# Stepwise editing of an antibody Fv against a DUF1902 domain-containing protein

The starting design was an antibody Fv that could not be placed reliably on its target, a DUF1902 domain-containing protein from Gammaproteobacteria. All structures and binding effects described here were computed, not measured.

Target sequence, possibly a single domain of the protein: MKKTFNLDHPKIKVPRVVDSVKHEIRKFLKKERKKPLPSDTKYWGFDCRCGQSEEAAAVVELPLLMETIDDLVANNVMTIYVEITAKAVKVEDSPR

Starting design: VH: QVQLKESGPGLVAPSQSLSITCTVSGFSPTSYYDHWVRQPPGKGLEWLGIIYHDGWKFYDSALMSRLSISKDNSKSQVFLKMNSLQSTDTAMYYCASKNRTLGEMDVYWGQGTLVTVSA VL: DVLMTQTPLSLPVSLGDQASISCRSSQIPKFLQRNNRLEWYLQKPGQSPKLLIYKASNRASGVPDRFSGSGSGTDFTLKISGVEAEDLGVYYCFQTFHSPRTFGGGTQLEIK

A model of the two together, with the target as the first chain:
Amino acid sequence: MKKTFNLDHPKIKVPRVVDSVKHEIRKFLKKERKKPLPSDTKYWGFDCRCGQSEEAAAVVELPLLMETIDDLVANNVMTIYVEITAKAVKVEDSPR
Amino acid sequence: QVQLKESGPGLVAPSQSLSITCTVSGFSPTSYYDHWVRQPPGKGLEWLGIIYHDGWKFYDSALMSRLSISKDNSKSQVFLKMNSLQSTDTAMYYCASKNRTLGEMDVYWGQGTLVTVSA
Amino acid sequence: DVLMTQTPLSLPVSLGDQASISCRSSQIPKFLQRNNRLEWYLQKPGQSPKLLIYKASNRASGVPDRFSGSGSGTDFTLKISGVEAEDLGVYYCFQTFHSPRTFGGGTQLEIK
Repeated sequence: MKKTFNLDHPKIKVPRVVDSVKHEIRKFLKKERKKPLPSDTKYWGFDCRCGQSEEAAAVVELPLLMETIDDLVANNVMTIYVEITAKAVKVEDSPR
Repeated sequence: QVQLKESGPGLVAPSQSLSITCTVSGFSPTSYYDHWVRQPPGKGLEWLGIIYHDGWKFYDSALMSRLSISKDNSKSQVFLKMNSLQSTDTAMYYCASKNRTLGEMDVYWGQGTLVTVSA
Repeated sequence: DVLMTQTPLSLPVSLGDQASISCRSSQIPKFLQRNNRLEWYLQKPGQSPKLLIYKASNRASGVPDRFSGSGSGTDFTLKISGVEAEDLGVYYCFQTFHSPRTFGGGTQLEIK
């Protein structure tokens, strides 16, 4: 996923738009996890970037993505860029 | 108004499994993120994991192979399961709910439930 | 994992003194806008923890204004002006700018 979300909606309040953004992200991740694993792959991992624009986006750990979106909204940003790239995590690369 | 109550087994034998239920009242189960935290006797707080209202979950990296968090929104319940218990898993176990609102942060804690793993 | 180092481990005070507790992170936050994702909790004897400060400097509802938080990056401070008997207990910092989320080791605030 590489997507810019606009939080400025003429009829929907920002908290509702943010809930919709988070829901879309969760659906995307759920769909990606169901894809067949390549050979020698243990599971799907995800690299995330998030910021107020593609240029301002920085790396964020997946478990912290939703709170990062909340922090951006609390700072009155009107757009949120989210980048999520699936990666094949191999057995030798797994920290477990 | 908002209340969390943990219910656990108390005493558990080594190598067995732990199951704790957190019952939440006084708010909608979709309004808060739910955390699990433990505290060994005489020691500090240790974060275990988080579950979002839609069942998305993340765990402490050291415990994730033994740990499972789930929830039932229809019953306003959050569940903690831990396998392969050792004496070092003896602790007070807390559930805590953090609000999803983007303004002021509210955090509600249960009173905790002591789990003793007898060696 | 991020190590949150609290100093001092034990802080004896007289009632009415100013107290200062430090929390230092072993890693720098990756986002500048995330460098304040630090919470302070007080656990009184025999009680569950209670939130005092969120986002490094914001007092939670019902927390007296003698509590103040500051800091960014790797260094965070909790200050208590005019310590009262109900302030005694163990203070924990909690970071949410790295995964997994981690508590500091705690600081015991006690009477001299």

The prefixes H: and L: mark the binder's heavy and light chains, and residues without a prefix belong to the target. Numbering is sequential along each chain. Each step was made on, and compared with, the best design so far, called the template.

## 1. H:P29L + L:Q33L

With H:P29L + L:Q33L, the design was predicted to bind better and became the template. It now had a defined pose, in which L:L33 of CDR-L1 rested against D71 and L72, while H:L29 of CDR-H1 made no lasting contact. The nonpolar light-chain leucine may have suited L72, although removing the heavy-chain proline could also have helped by reshaping its loop.

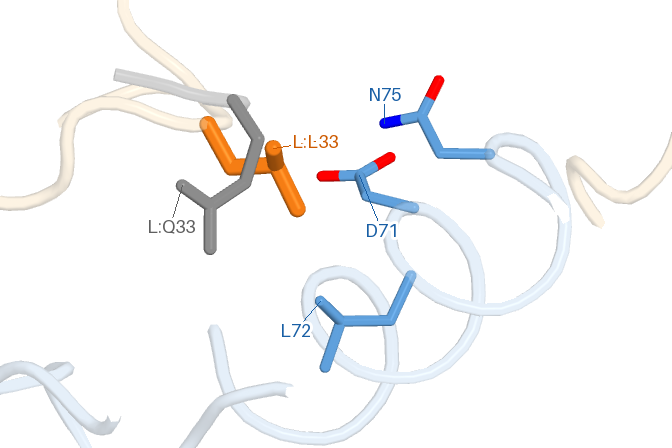
L:Q33L is shown with the old side chain in gray, the new one in orange, and target residues D71, L72 and N75 in blue. In every panel, a dashed line is a polar contact in that particular model; the text counts only contacts that most of the models share.

## 2. L:K30D + L:R37L

The CDR-L1 variant L:K30D + L:R37L was predicted to bind worse and was dropped. In the template, L:K30 grazed V59 and E61, and L:R37 formed a salt bridge with D71. The variant had no reliable pose. Both edits removed positive charge facing acidic residues, and the aspartate may also have been repelled by E61.

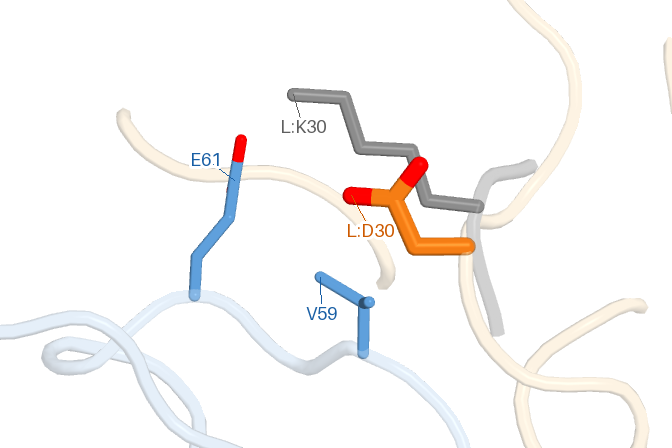
L:K30D is shown with target residues V59 and E61.

## 3. H:Y33F + L:S99D

H:Y33F + L:S99D gave a design predicted to bind far worse, so the template stayed. H:Y33 in CDR-H1 had hydrogen-bonded to K22 and D70. L:S99 in CDR-L3 had lain against E61 and P63, with a backbone hydrogen bond to E61. The edited Fv could not be placed with confidence. Phenylalanine lacks tyrosine's bonding hydroxyl, and aspartate would bring like charge toward E61, so either edit could have been responsible.

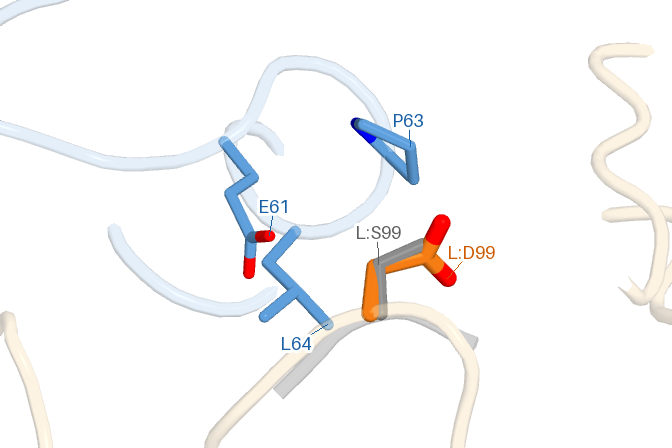
L:S99D is shown with target residues E61, P63 and L64.

## 4. L:F97L + L:R101E

After L:F97L + L:R101E in CDR-L3, the Fv was predicted to bind worse, and neither edit was kept. L:F97 had only brushed E61 and L64, whereas L:R101 had made a hydrogen bond to the P63 backbone and a salt bridge with E67. No dependable pose remained. Reversing the charge opposite E67 seemed the likelier cause.

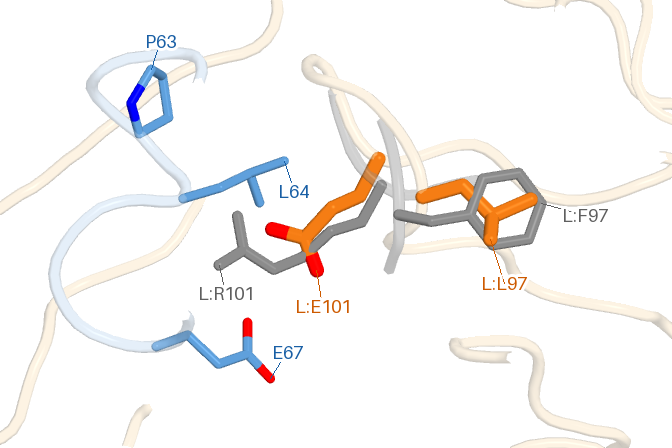
L:F97L + L:R101E is shown with target residues P63, L64 and E67.

## 5. H:Y52E + L:F31I

The design carrying H:Y52E + L:F31I was predicted to bind better and replaced the template. In CDR-H2, H:Y52 had contacted M66 and hydrogen-bonded to E67 and the P63 backbone. Glutamate kept the M66 contact and exchanged those bonds for a salt bridge with R26. In CDR-L1, L:F31 had covered C50, A58, V60 and T68, while the smaller isoleucine met only V60.

Elsewhere, L:R37 gained a salt bridge with E67 and a hydrogen bond to T68, while H:L102 lost contact with D70 and L:R34 lost its salt bridge with D71. The new charge pairs may have outweighed the losses.

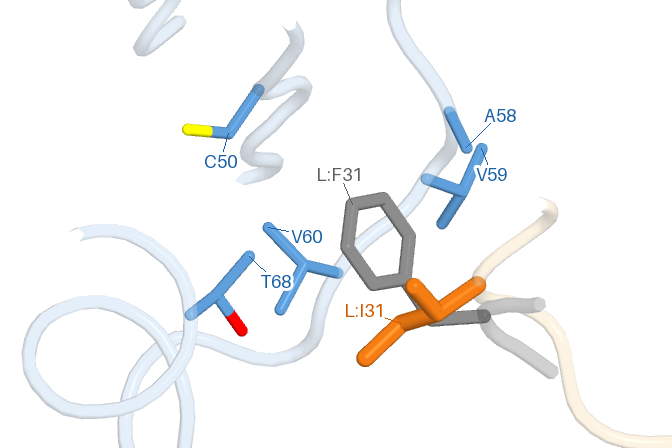
L:F31I is shown with target residues C50, A58, V59, V60 and T68.

## 6. H:Y33F + L:I31V

With H:Y33F + L:I31V, the Fv was predicted to bind far worse and was set aside. H:Y33 had bonded to K22 and D70 while leaning on E67, and L:I31 had touched V60. The pose became uncertain. Phenylalanine at H:33 had now accompanied a large setback with two different partner edits, which pointed to the missing hydroxyl without isolating it.

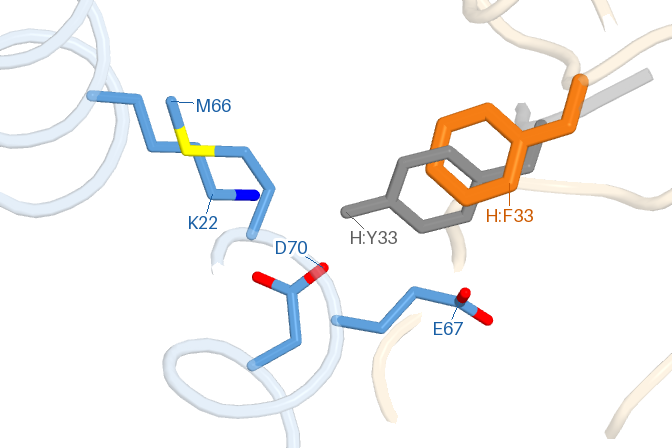
H:Y33F is shown with target residues K22, M66, E67 and D70.

## 7. H:D54Q + H:R100S

The H:D54Q + H:R100S variant was predicted to bind worse and was not retained. Glutamine at H:54 stayed against R26 but lacked the aspartate's salt bridge. In CDR-H3, H:R100 had paired with D19, though close to the like-charged K22, and serine only skimmed D70. Contacts of H:L102 with P15 and V73, and of L:I31 with V60, also disappeared. Losing salt bridges with little in return probably explained the decline.

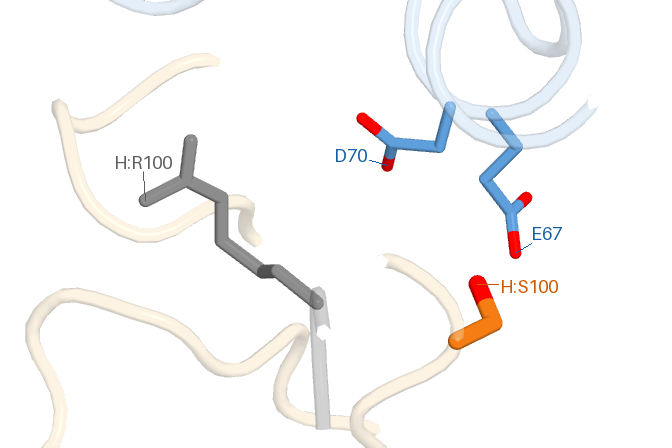
H:R100S is shown with target residues E67 and D70, with the old binder laid onto the new pose.

## 8. L:L32Q + L:R101V

L:L32Q + L:R101V produced a design predicted to bind worse, leaving the template unchanged. Position L:32 lost only a faint contact with A58. Valine at L:101 remained marginally in touch with L64 but could not reproduce arginine's bonds to E67 and the P63 backbone. L:R34 gained salt bridges with E67 and D71, apparently too little compensation, since L:R37 also parted from E67 and H:Y33 lost its bond to K22.

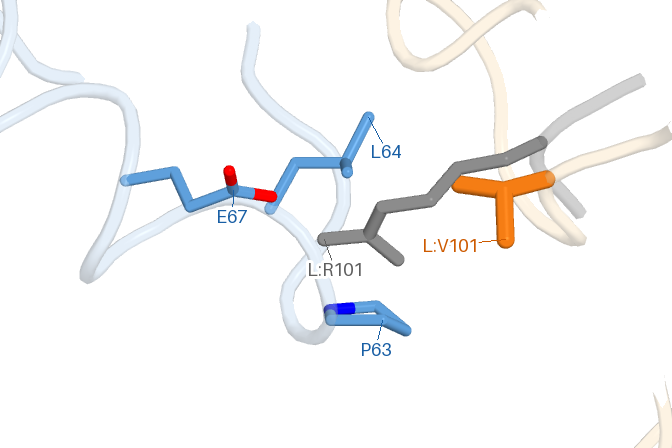
L:R101V is shown with target residues P63, L64 and E67.

## 9. H:W56E + H:R100Y

With H:W56E + H:R100Y, the Fv was predicted to bind better, and both edits were carried forward. H:W56 in CDR-H2 had lain across R26, L29, K30 and R33, a largely basic patch where glutamate instead formed a salt bridge with R33. Tyrosine at H:100 gave up the D19 salt bridge but removed the positive charge near K22, hydrogen-bonded to E67 and settled against E67 and D70.

The pose shifted, adding hydrogen bonds from H:S31 to K22 and D70 and from H:Y33 to the M66 backbone. H:L102 left P15 and V73, and L:R37 no longer pressed against E67. Better charge matching and the new seating may both have contributed.

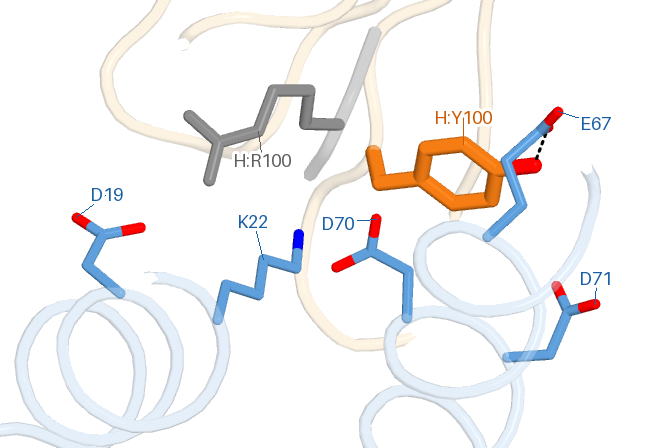
H:R100Y is shown with target residues D19, K22, E67, D70 and D71.

## 10. L:R34Q + L:R101Q

The variant with L:R34Q + L:R101Q was predicted to bind worse and was discarded. L:R34 had touched L64, hydrogen-bonded to T68 and formed a salt bridge with D71, whereas glutamine there rested on V60. At L:101, the bonds to P63 and E67 gave way to glancing contacts with L64 and E67. Packing of L:L33 against T68 and L:R37 against D71 was also lost. Glutamine is polar but uncharged, which probably suited this acidic surface less well.

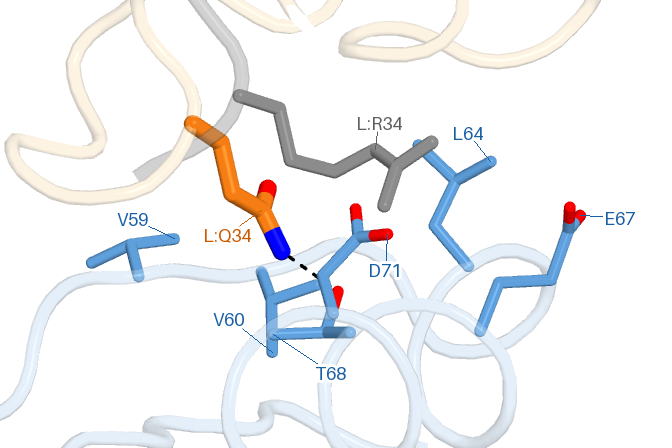
L:R34Q is shown with target residues V59, V60, L64, E67, T68 and D71.

## 11. H:F58Y + L:L32P

H:F58Y + L:L32P yielded a design predicted to bind better, which became the template. Tyrosine at H:58 in CDR-H2 lay against P63, as phenylalanine had. Proline at L:32 met A58, where leucine had made no consistent contact. In addition, L:K55 reached D71 and L:H98 hydrogen-bonded to E61. Proline restricts the backbone and may have steadied CDR-L1, but neither edit was tested alone.

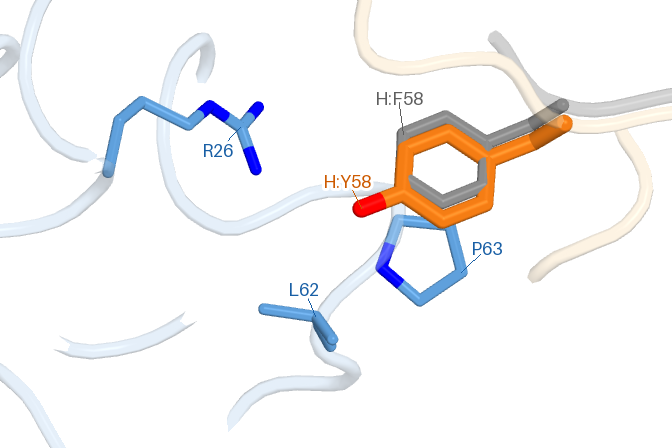
H:F58Y is shown with target residues R26, L62 and P63.

## 12. L:I31S

With the single edit L:I31S, the design was predicted to bind better and was adopted. Isoleucine had rested on V60 and E61. Serine kept the V60 contact and added a hydrogen bond to the V59 backbone. The neighbouring L:K30 gained a salt bridge with E61, although the L:K55 packing and L:H98 bond from step 11 were lost. A small polar side chain appeared to fit this target loop, whose backbone offered a bonding partner.

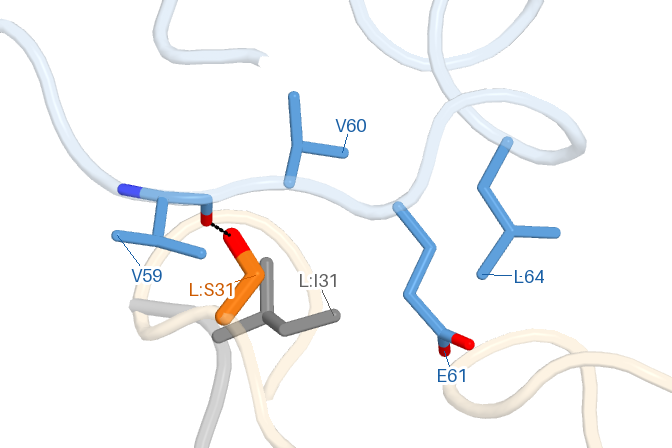
L:I31S is shown with target residues V59, V60, E61 and L64.

## 13. H:L102P + H:D106V

After H:L102P + H:D106V, the Fv was predicted to bind about as well as before, and the template stood. Neither CDR-H3 position held a stable target contact before or after editing, which probably explained why such marked chemical changes were tolerated.

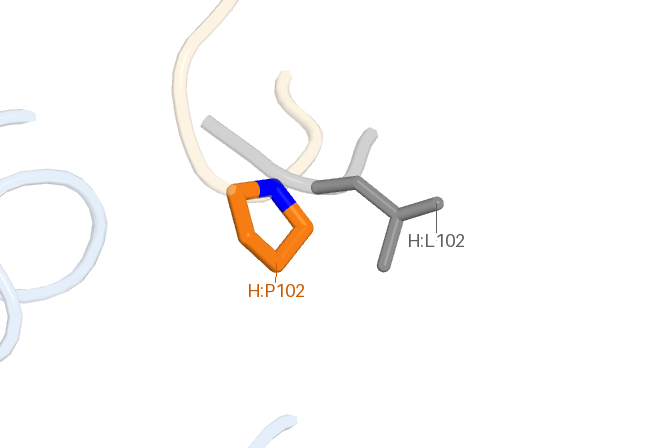
H:L102P is shown, with no target residue close enough to be drawn.

## 14. H:H53K + H:T101L

H:H53K + H:T101L left predicted binding essentially unchanged and was not kept. H:H53 in CDR-H2 had no regular partner, and lysine there came near the like-charged K22 without an evident net penalty. Position H:101 stayed out of steady contact as either threonine or leucine.

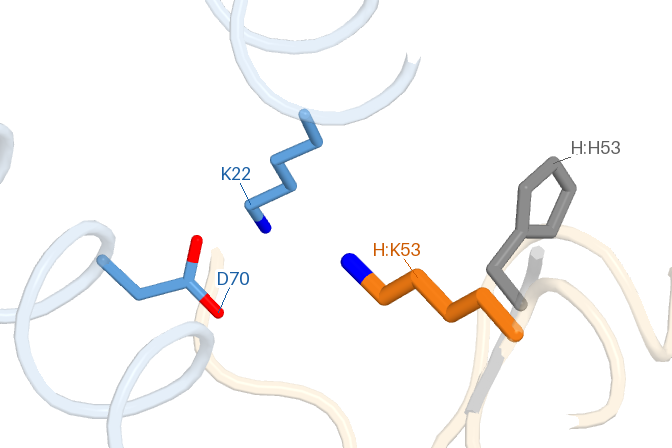
H:H53K is shown with target residues K22 and D70.

## 15. H:T101L + L:R34L

The H:T101L + L:R34L variant was predicted to bind much like the template, which was retained. H:L101 again found no partner. Leucine at L:34 gave up the L64 contact and the bonds to T68 and D71, merely grazing V59, V60 and T68.

The rest of CDR-L1 changed partners. L:K30 traded its E61 salt bridge for contact with V59, L:S31 moved from V60 to A58, L:P32 left A58, and L:R37 gained a hydrogen bond to T68. These adjustments may have offset the missing arginine, suggesting that the decline in step 10 owed more to L:R101Q.

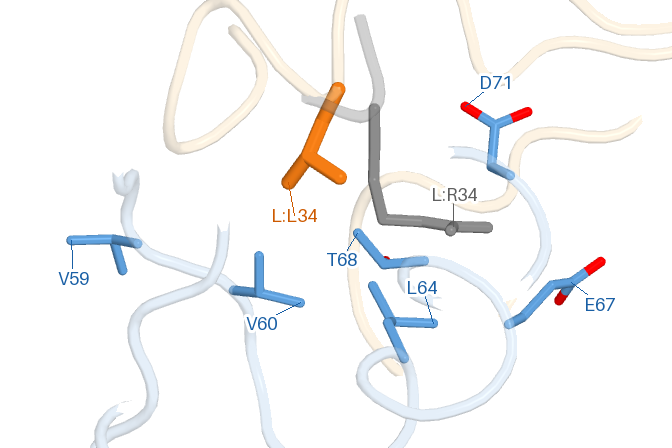
L:R34L is shown with target residues V59, V60, L64, E67, T68 and D71.

## 16. H:Y33N + L:R101F

With H:Y33N + L:R101F, the design was predicted to bind far worse and was rejected. H:Y33 had hydrogen-bonded to K22, D70 and the backbone of M66 and E67, while lying against M66, E67 and D70. L:R101 had held E67 and the P63 backbone. No credible pose survived. Asparagine was probably too short to replace tyrosine, and phenylalanine offered neither arginine's charge nor its hydrogen-bond donors.

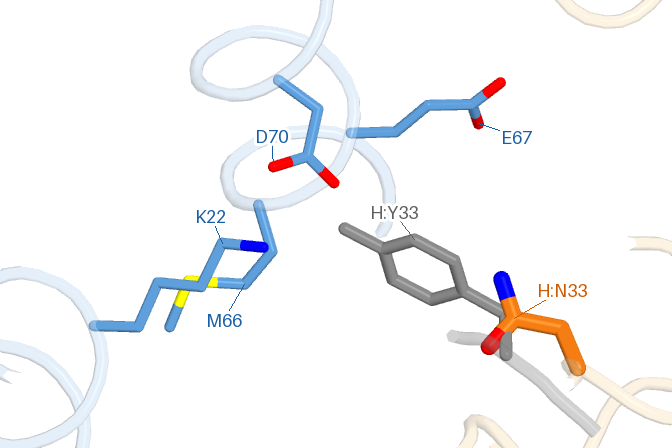
H:Y33N is shown with target residues K22, M66, E67 and D70.

## The final design and what the target favored

The best design was the template from step 12, predicted to bind far better than the start and with a confidently modelled interface. It carried H:P29L + H:Y52E + H:W56E + H:F58Y + H:R100Y + L:F31S + L:L32P + L:Q33L.

Final design: VH: QVQLKESGPGLVAPSQSLSITCTVSGFSLTSYYDHWVRQPPGKGLEWLGIIEHDGEKYYDSALMSRLSISKDNSKSQVFLKMNSLQSTDTAMYYCASKNYTLGEMDVYWGQGTLVTVSA VL: DVLMTQTPLSLPVSLGDQASISCRSSQIPKSPLRNNRLEWYLQKPGQSPKLLIYKASNRASGVPDRFSGSGSGTDFTLKISGVEAEDLGVYYCFQTFHSPRTFGGGTQLEIK

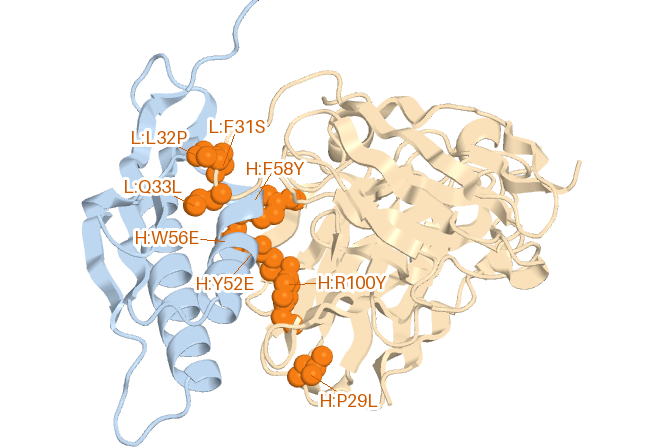
The whole final complex is shown with the target in pale blue, the binder in pale orange, and side chains that differ from the start as orange spheres.

The predictions favored tyrosines and positive charge against the target's acidic helix bearing E67, D70 and D71. H:Y33 linked this helix to K22, and H:Y100 lay against E67 and D70. H:K98 and L:R101 paired with E67, while L:R34, L:R37 and L:K55 paired with D71, although L:R34 appeared replaceable by leucine.

Toward the basic helix bearing R26 and R33, the predictions favored an acidic CDR-H2, with H:D54 against R26 and H:E56 paired with R33. Alongside them, H:E52 rested on M66 and the aromatic H:Y58 on P63. Along the A58 to E61 loop, the preferred combination was a positive L:K30, a small hydrogen-bonding L:S31, and nonpolar L:P32 and L:L33.

The clearest changes to avoid were replacements of H:Y33 or L:R101. Both were always edited with a partner, but every such variant was predicted to bind worse, and far worse whenever H:Y33 was lost. The predictions also argued against placing acidic side chains opposite E61 or E67, and showed no evident gain from edits at H:101, H:102 or H:106, which lacked steady contact with the target.